User: The target is a Transposase IS200-like domain-containing protein from Planctomycetota: MSRMVRCEVFDPEEVAIAHVYTRVCRRCFPLGDDPDSGKNFDHRKVWVEEYLQQFAAYFGIDLIDFAILSNHFHLILRSRPDVVATWTDEEVARRWLMLCAHRRKADGTPMLPTDPEIQSIVGCPIKREEIRHRLSSFSWWMRLLCQRVTMRANREDDQTGRFFQDRYHATRLADEASLLACAAYVDLNPIWAAMAETL

The starting design is an 88-residue minibinder: QSEEKRRRILETVEKLVKIAEKYSEDKEDAAQFRKHFEKLRAMEKWTVEKLEKVVKAALRALMTIPNKKAKKEYIKLFLKLAAIIKSN

Computed backbone of the complex, before any changes:
């Protein structure tokens, strides 16, 4: 009963397409103009876009579409366990270490993994296979994304604690037609802001 | 400008509501979609928030329509709705 009833469970070996969204704190707009504080946080949308590009480069997940708004963002993601299954154990380890680097440069970009770091993963079958499943997991994508945005925002605000109000929401898009409709909806999100200015 | 656009939006949404009412497996979801539509139709001056709620309800209703023919028609209308909203 106390399990996460709002999380849709996806078969880790299935190619699935999902509409994913999450909200930040409702009483402020920590990704844009915040009327409560009078501050602008548009640069935080750039953070999210940068993380999405990095994630798309290394996860076995296709980023099909996205919209980043002042207090929430939407993603359309396609899991690719079929692609991840074709990667060598070394490629799996390398990709994970690029996502979860032990060492980072001053600008926050990951340092290239060393051969010992790679072989530490490759040589442990349980860890290696767990990481292989993680690389096509929507929940791991969202966990890392939200964690990084939260940590960076809290550092900027000299704060601790939650940045996102709820766990992410995911809805399966079962066919191409549902995907097209959802993409059209996601693309409308920037339009709503423009319409509010003219209404 | 906005009167013709509003008329086209309402016409398209009503067609979507009718399909959802007939074919949705989730009758409560279809009823909520109708409710959002009726509220928007009754408003003299629209807000972006209310229009967005109607579009969200339309998208959610799609997910509960199993009939392939009805779903294809619904999606064509939904894409038309999105195009009307985007138009100047």
């Amino acid at each position: 009963m106390s399990r996460m009833v709002r999380c849709e469970v996806f078969d880790p070996e299935e190619v699935a397409i999902a509409h994913v969204y999450t909200r930040v704190c409702r009483r402020c707009f920590p990704l844009g103009d915040d009327p409560d504080s009078g501050k602008n946080f548009d640069h935080r949308k750039v953070w999210v876009e940068e993380y999405l590009q990095q994630f798309a480069a290394y996860f076995g997940i296709d980023l099909i579409d996205f919209a980043i708004l002042s207090n929430h963002f939407h993603l359309i993601l396609r899991s690719r366990p079929d692609v991840v299954a074709t990667w060598t154990d070394e490629e799996v380890a390398r990709r994970w270490l690029m996502l979860c680097a032990h060492r980072r440069k001053a600008d926050g970009t990951p340092m290239l993994p060393t051969d010992p770091e790679i072989q530490s993963i490759v040589g442990c079958p349980i860890k290696r296979e767990e990481i292989r499943h993680r690389l096509s997991s929507f929940s791991w994508w969202m966990r890392l994304l939200c964690q990084r945005v939260t940590m960076r925002a809290n550092r900027e605000d000299d704060q601790t604690g939650r940045f996102f109000q709820d766990r992410y929401h995911a809805t399966r898009l079962a066919d191409e037609a549902s995907l097209l409709a959802c993409a059209a909806y996601v693309d409308l999100n920037p339009i709503w802001a423009a319409m509010a200015e003219t209404l | 400008q906005s009167e013709e656009k509003r008329r086209r939006i309402l016409e398209t949404v009503e067609k979507l509501v009718k399909i959802a009412e007939k074919y949705s497996e989730d009758k409560e979801d279809a009823a909520q979609f109708r409710k959002h539509f009726e509220k928007l139709r009754a408003m003299e001056k629209w807000t972006v928030e209310k229009l967005e709620k109607v579009v969200k309800a339309a998208l959610r209703a799609l997910m509960t329509i199993p009939n392939k023919k009805a779903k294809k028609e619904y999606i064509k209308l939904f894409l038309k709705l999105a195009a009307i909203i985007k138009s100047n």

Where do they meet?

Expert: Binder helices 3 and 4 lie against a largely helical, hydrophobic surface that includes target Ala181, Tyr185, Leu188 and Trp192. All structures and binding outcomes here are predicted by computation, not measured.

User: Trial 1 is p.Val48Ile. In binder helix 3, Val48 touches target Trp192, Met195, Ala196 and Leu199. What happens?

Expert: Predicted binding is reduced, so the starting design remains the current lead. The variant cannot be placed reliably on the target; perhaps this spot lacks room for another methyl group.

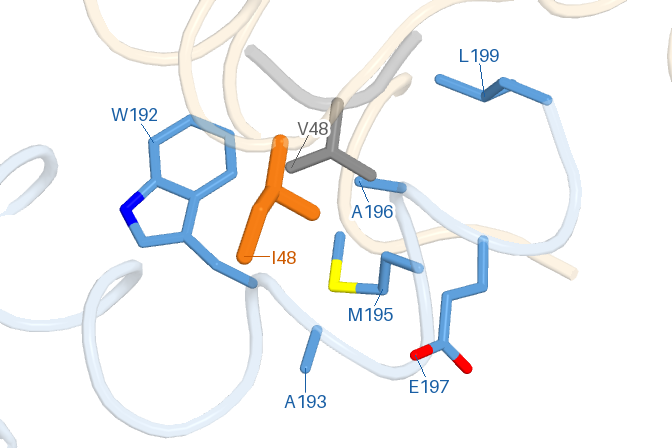
Binder p.Val48Ile near target Trp192, Met195 and Leu199, with the old side chain gray, the new one orange and target residues blue. Throughout, dashed lines are the polar contacts of just the one model drawn; the description keeps to bonds found in a majority of the models.

User: Trial 2 pairs p.Glu52Tyr with p.Lys86Glu. Binder Glu52, in helix 3, touches and hydrogen-bonds to target Trp192, while Lys86, in helix 4, meets target Leu188.

Expert: The pair reduces predicted binding and is dropped. No dependable binding arrangement emerges, and either the bulky ring or the charge reversal could be responsible.

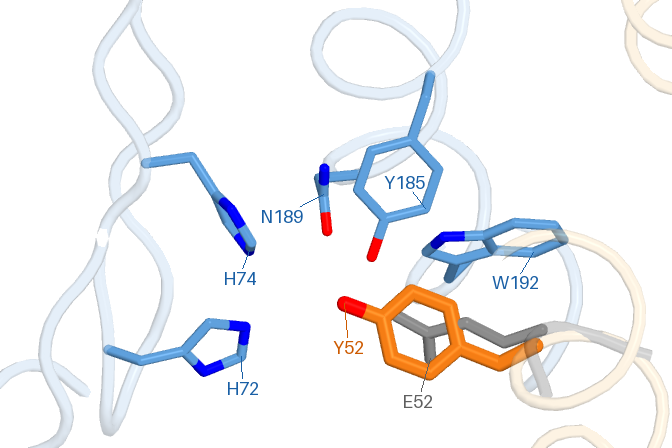
Binder p.Glu52Tyr, overlaid on the earlier pose, near target Tyr185 and Trp192.

User: Trial 3 combines p.Gln1Met, p.Asp29Leu and p.Leu59Met. The binder's terminal Gln1 and helix 2 Asp29 have no stable target partners; Leu59, in helix 3, touches target Ala181, Cys182 and Tyr185.

Expert: Predicted binding is improved, and this becomes the current lead. Binder Met59 keeps the same partners, Met1 and Leu29 gain none, and Glu52 loses its hydrogen bond to target Trp192. These contacts do not explain the gain, and no single substitution can be credited.

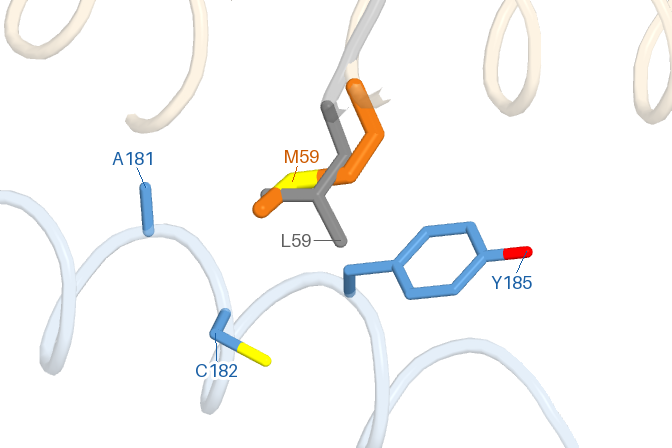
Binder p.Leu59Met beside target Ala181, Cys182 and Tyr185.

User: Trial 4 makes p.Glu52Trp and p.Val55Tyr in helix 3. Both old residues rest against target Trp192, and the valine also meets target Tyr185.

Expert: Predicted binding is greatly reduced, and the current lead stands. The binder's placement becomes uncertain, possibly because the new rings disturb the fit around the target's aromatic residues.

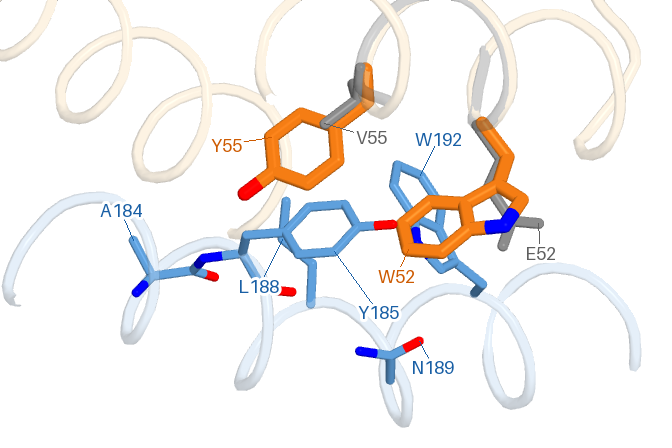
Binder p.Glu52Trp and p.Val55Tyr, overlaid on the earlier pose, near target Tyr185 and Trp192.

User: What about p.Val55Leu in trial 5, at that same contact with target Tyr185 and Trp192?

Expert: It sharply reduces predicted binding and is set aside. No reliable complex is modelled. Leucine is also hydrophobic, so shape may matter in this version of the binder.

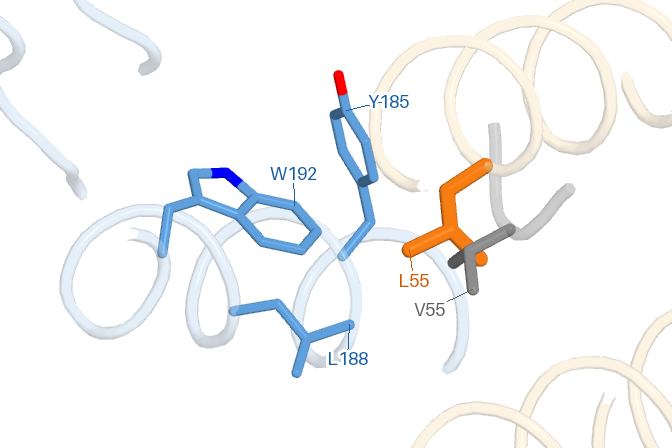
Binder p.Val55Leu beside target Tyr185, Leu188 and Trp192.

User: Trial 6 tries p.Val55Tyr alone, again replacing the valine against target Tyr185 and Trp192.

Expert: Predicted binding is greatly reduced, so valine stays. Tyrosine alone is enough to leave the placement unresolved, suggesting that this interface accommodates its hydroxyl-bearing ring poorly.

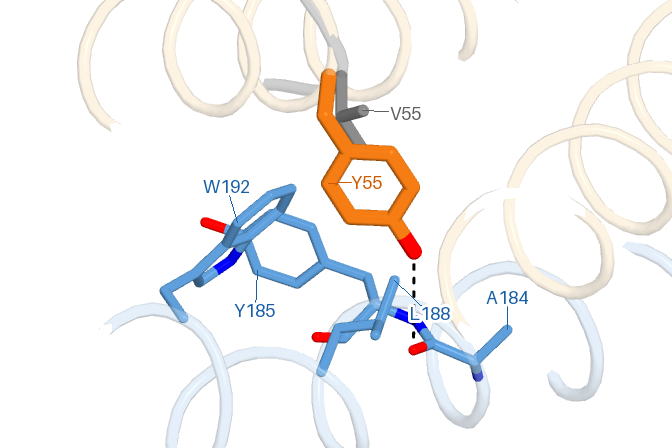
Binder p.Val55Tyr among target Ala184, Tyr185, Leu188 and Trp192.

User: Trial 7 is p.Glu52Leu, changing the glutamate that lies against target Trp192.

Expert: The result is a large reduction in predicted binding, and glutamate is retained. There is no trustworthy arrangement to inspect. The current lead already lacks the hydrogen bond here, so glutamate's polarity or shape may be what counts.

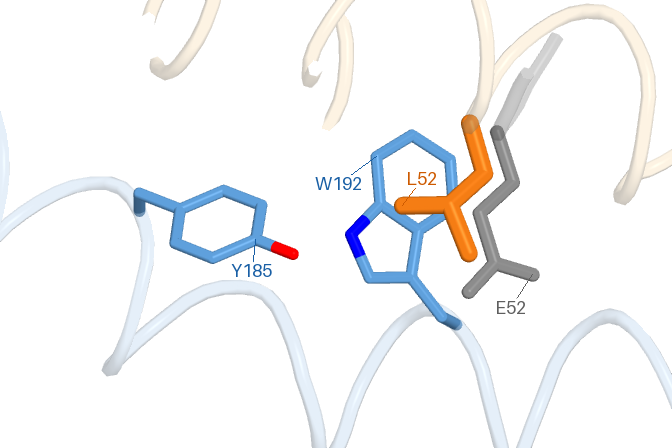
Binder p.Glu52Leu near target Tyr185 and Trp192.

User: Trial 8 is p.Ile75Ala in helix 4, where the isoleucine touches target Ala177 and Ala181.

Expert: Predicted binding is greatly improved, making this the current lead. Binder Ala75 touches only target Ala177, but binder Met63, Lys71 and Leu79 gain contacts with target Ser178, Asp175 and Leu180, respectively. The smaller side chain probably lets the helices settle closer.

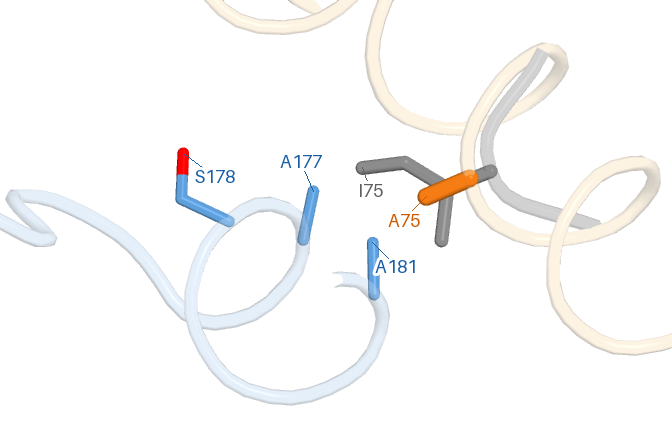
Binder p.Ile75Ala facing target Ala177, Ser178 and Ala181.

User: Trial 9 combines p.Met59Leu and p.Arg60Ile in helix 3. The methionine touches target Ala181, Cys182 and Tyr185; the arginine has no lasting target contact.

Expert: Together they greatly improve predicted binding, and both enter the current lead. Binder Leu59 keeps those partners and adds target Asp65 and Ile76. Binder Ile60 lies against the target's strands at Asp65, Phe66, Ala67, His74, Leu75 and Ile76, with a backbone hydrogen bond to Asp65. Binder Asp26 gains hydrogen bonds to target His72 and His74, although binder Lys71 packs less closely with target Asp175. Isoleucine plausibly extends the hydrophobic interface onto the strands, but neither substitution is tested alone.

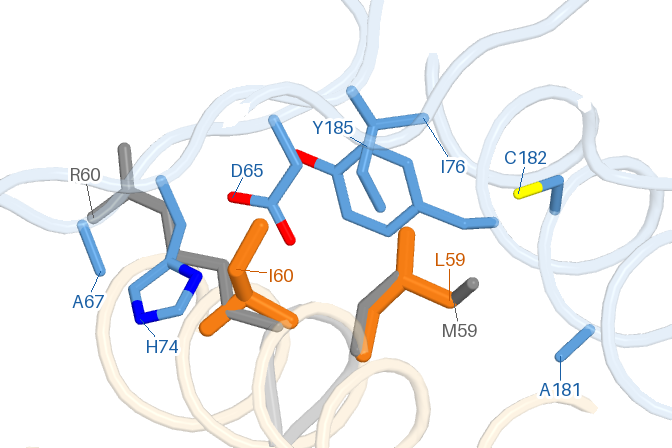
Binder p.Met59Leu and p.Arg60Ile near target Asp65, Ile76 and Tyr185, with the old binder overlaid on the new pose.

User: Trial 10 is p.Met63Phe. This helix 3 methionine touches target His19, Ile76, Leu173 and Ser178.

Expert: Predicted binding is essentially unchanged, so methionine stays. The ring adds target Cys182, but binder Leu59 loses target Ile76 and Cys182, and binder Ile60 loses target Phe66. Gains and losses may cancel.

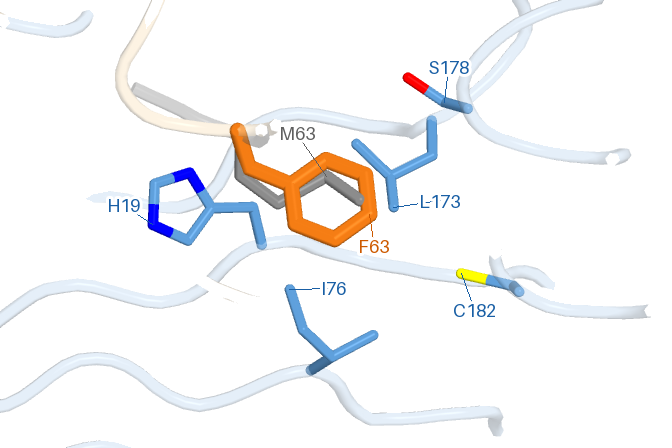
Binder p.Met63Phe among target His19, Ile76, Leu173 and Cys182.

User: And p.Leu59Phe in trial 11? The leucine contacts target Asp65, Ile76, Ala181, Cys182 and Tyr185.

Expert: That strongly reduces predicted binding and is not kept. Phenylalanine holds the helical contacts but loses target Asp65 and Ile76, and binder Asp26 loses its histidine partners. A rigid ring may push the binder off the strands.

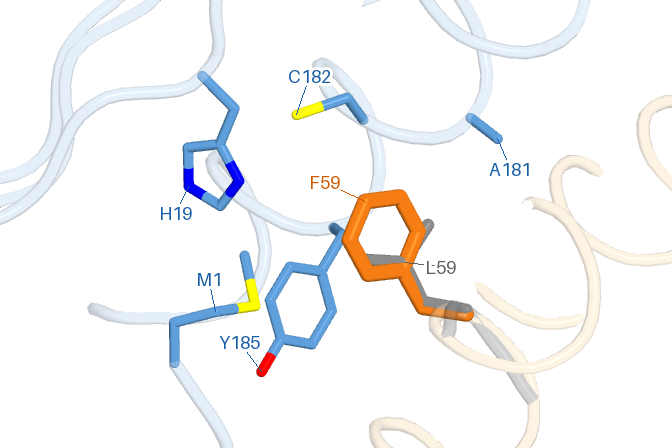
Binder p.Leu59Phe near target Ala181, Cys182 and Tyr185, with the old binder overlaid on the new pose.

User: Trial 12 is p.Glu25Arg, at a binder loop position without a consistent target partner.

Expert: Predicted binding is about the same, and the current lead is retained. Arginine finds no stable partner either, which probably explains why reversing the charge matters little.

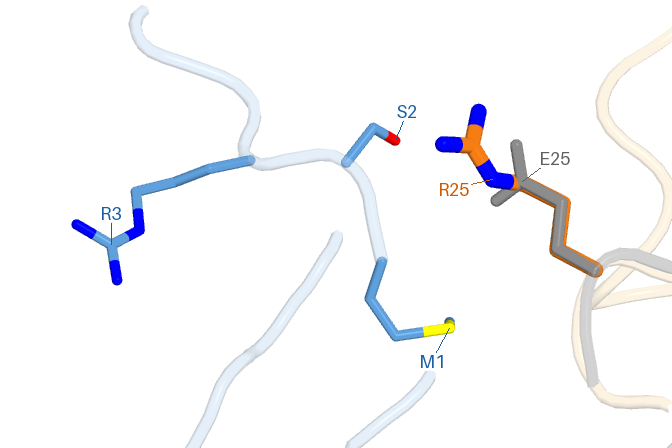
Binder p.Glu25Arg with target Met1, Ser2 and Arg3.

User: Trial 13 pairs p.Glu25Tyr, at that loop position, with p.Glu28Leu. In binder helix 2, Glu28 touches target Leu69 and Ser70, hydrogen-bonding to the serine's side chain and backbone.

Expert: Predicted binding is greatly reduced, and neither is kept. Neither new residue engages the target, and binder Asp26 loses its histidine contacts. Leucine's side chain cannot form glutamate's hydrogen bonds, a likely cause, though the tyrosine may contribute.

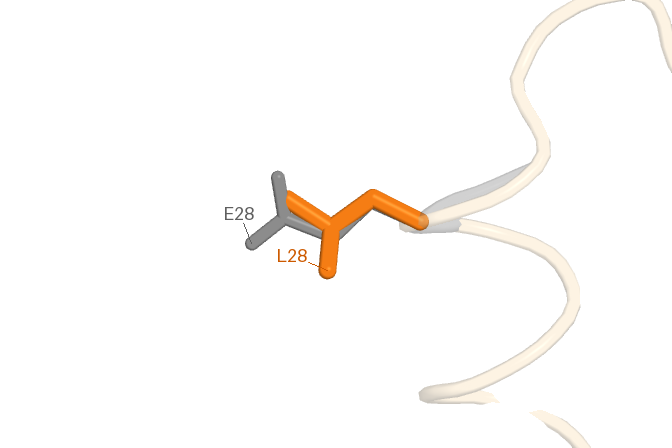
Binder p.Glu28Leu, with the old binder overlaid on the new pose and no target residue close enough to draw.

User: Trial 14 makes p.Glu28Asn, p.Leu51Ile and p.Lys56Glu. Binder Glu28 holds target Leu69 and Ser70; in helix 3, Leu51 touches target Trp192, and Lys56 touches target Asp65 and Tyr185.

Expert: This set sharply reduces predicted binding and is discarded. The binder shifts: its Ile51 and Glu56 keep their aromatic partners, but its Asn28 disengages and its Asp26 leaves the histidines. Binder Glu56 also loses target Asp65, possibly through charge repulsion, though the effects cannot be separated.

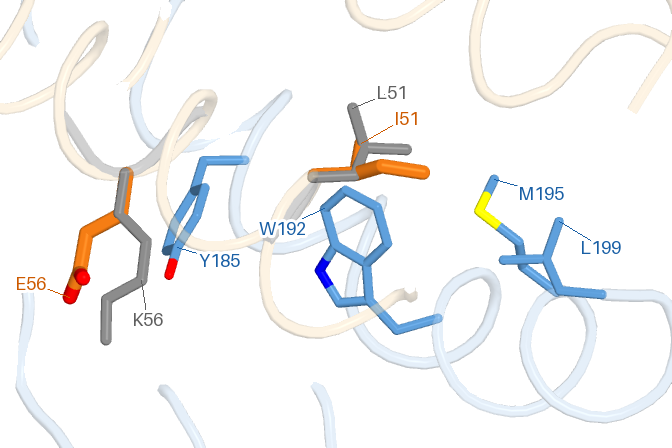
Binder p.Lys56Glu and p.Leu51Ile near target Tyr185 and Trp192, with the old binder overlaid on the new pose.

User: Trial 15 combines p.Glu28Gln, p.Val55Ile and p.Lys56Tyr. The glutamate meets target Leu69 and Ser70, the valine target Tyr185 and Trp192, and the lysine target Asp65 and Tyr185.

Expert: Predicted binding is strongly reduced, so the current lead holds. In the shifted binder, Gln28 only grazes target Arg3, Ile55 keeps its partners, Tyr56 trades target Asp65 for Val5, and Asp26 loses its hydrogen bonds. Lost polar anchoring may explain this, but no substitution is isolated.

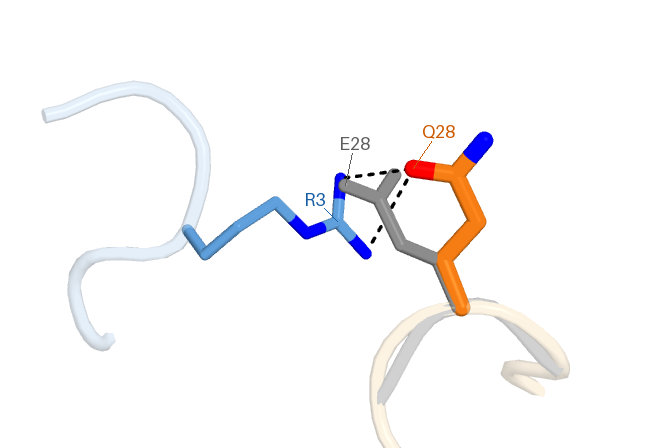
Binder p.Glu28Gln near target Arg3, with the old binder overlaid on the new pose.

User: Trial 16 is p.Val55Phe, replacing the valine against target Tyr185 and Trp192.

Expert: It leaves predicted binding roughly unchanged, and valine stays. Phenylalanine adds target Leu188 while binder Ala82 loses it, and binder Lys56 forms a salt bridge with target Asp65. Size alone therefore cannot explain the leucine and tyrosine results; those come from an earlier lead, and this broader interface may be more tolerant.

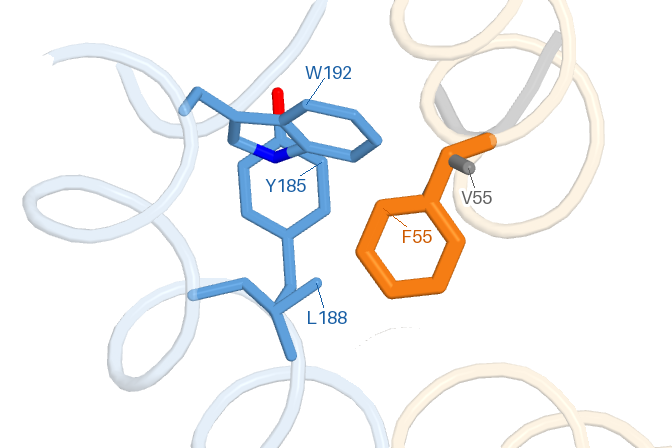
Binder p.Val55Phe beside target Tyr185, Leu188 and Trp192.

User: Trial 17 is p.Asp26Glu. This loop aspartate hydrogen-bonds to target His72 and His74.

Expert: Predicted binding is effectively unchanged, so aspartate remains. Glutamate hydrogen-bonds to target His72 and touches His74, while binder Ile60 loses packing against target Asp65 and Phe66. The longer acid seems to preserve enough of the interaction.

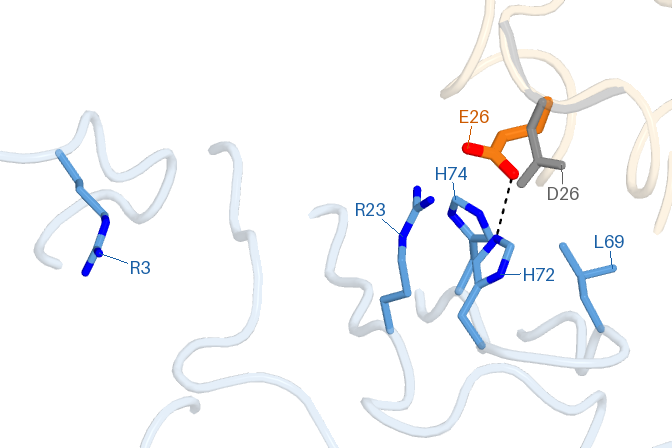
Binder p.Asp26Glu near target Leu69, His72 and His74.

User: Which design ranks best overall?

Expert: The trial 9 design does, with greatly improved predicted binding over the start and a confidently modelled interface. It carries p.Gln1Met, p.Asp29Leu, p.Arg60Ile and p.Ile75Ala, with leucine restored at position 59.

Its sequence is: MSEEKRRRILETVEKLVKIAEKYSEDKELAAQFRKHFEKLRAMEKWTVEKLEKVVKAALIALMTIPNKKAKKEYAKLFLKLAAIIKSN

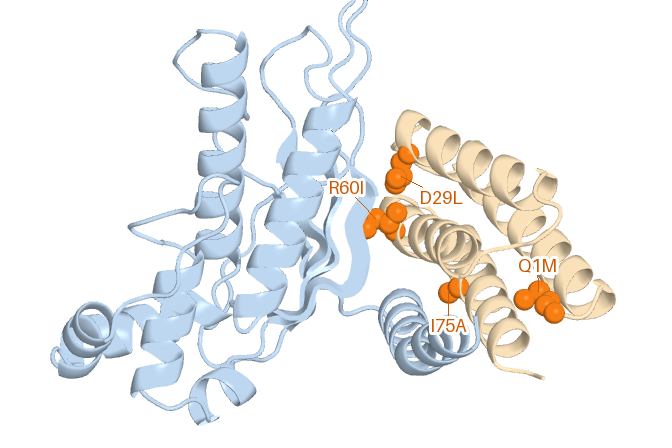
The whole final complex, with the target pale blue, the binder pale orange and side chains that differ from the start as orange spheres.

User: What does this target want from a binder?

Expert: The predictions favor a hydrophobic face against the target's helices: binder Val48 and Leu51 at target Trp192, with binder Val55 and Phe78 at target Tyr185. They favor a small residue, alanine, at binder position 75, and aliphatic Leu59 and Ile60 reaching onto the target's strands. In the best design, positions 55 and 63 tolerate phenylalanine without gain.

Around that core, they favor an acid at binder position 26 for target His72 and His74, binder Glu28 for target Ser70, and binder Lys56 beside target Asp65, though the evidence for the last two comes from combined substitutions. They argue against isoleucine at binder positions 48 and 75, phenylalanine at 59, hydrophobic replacements for Glu52 and, at least before the strands are engaged, leucine or tyrosine at 55.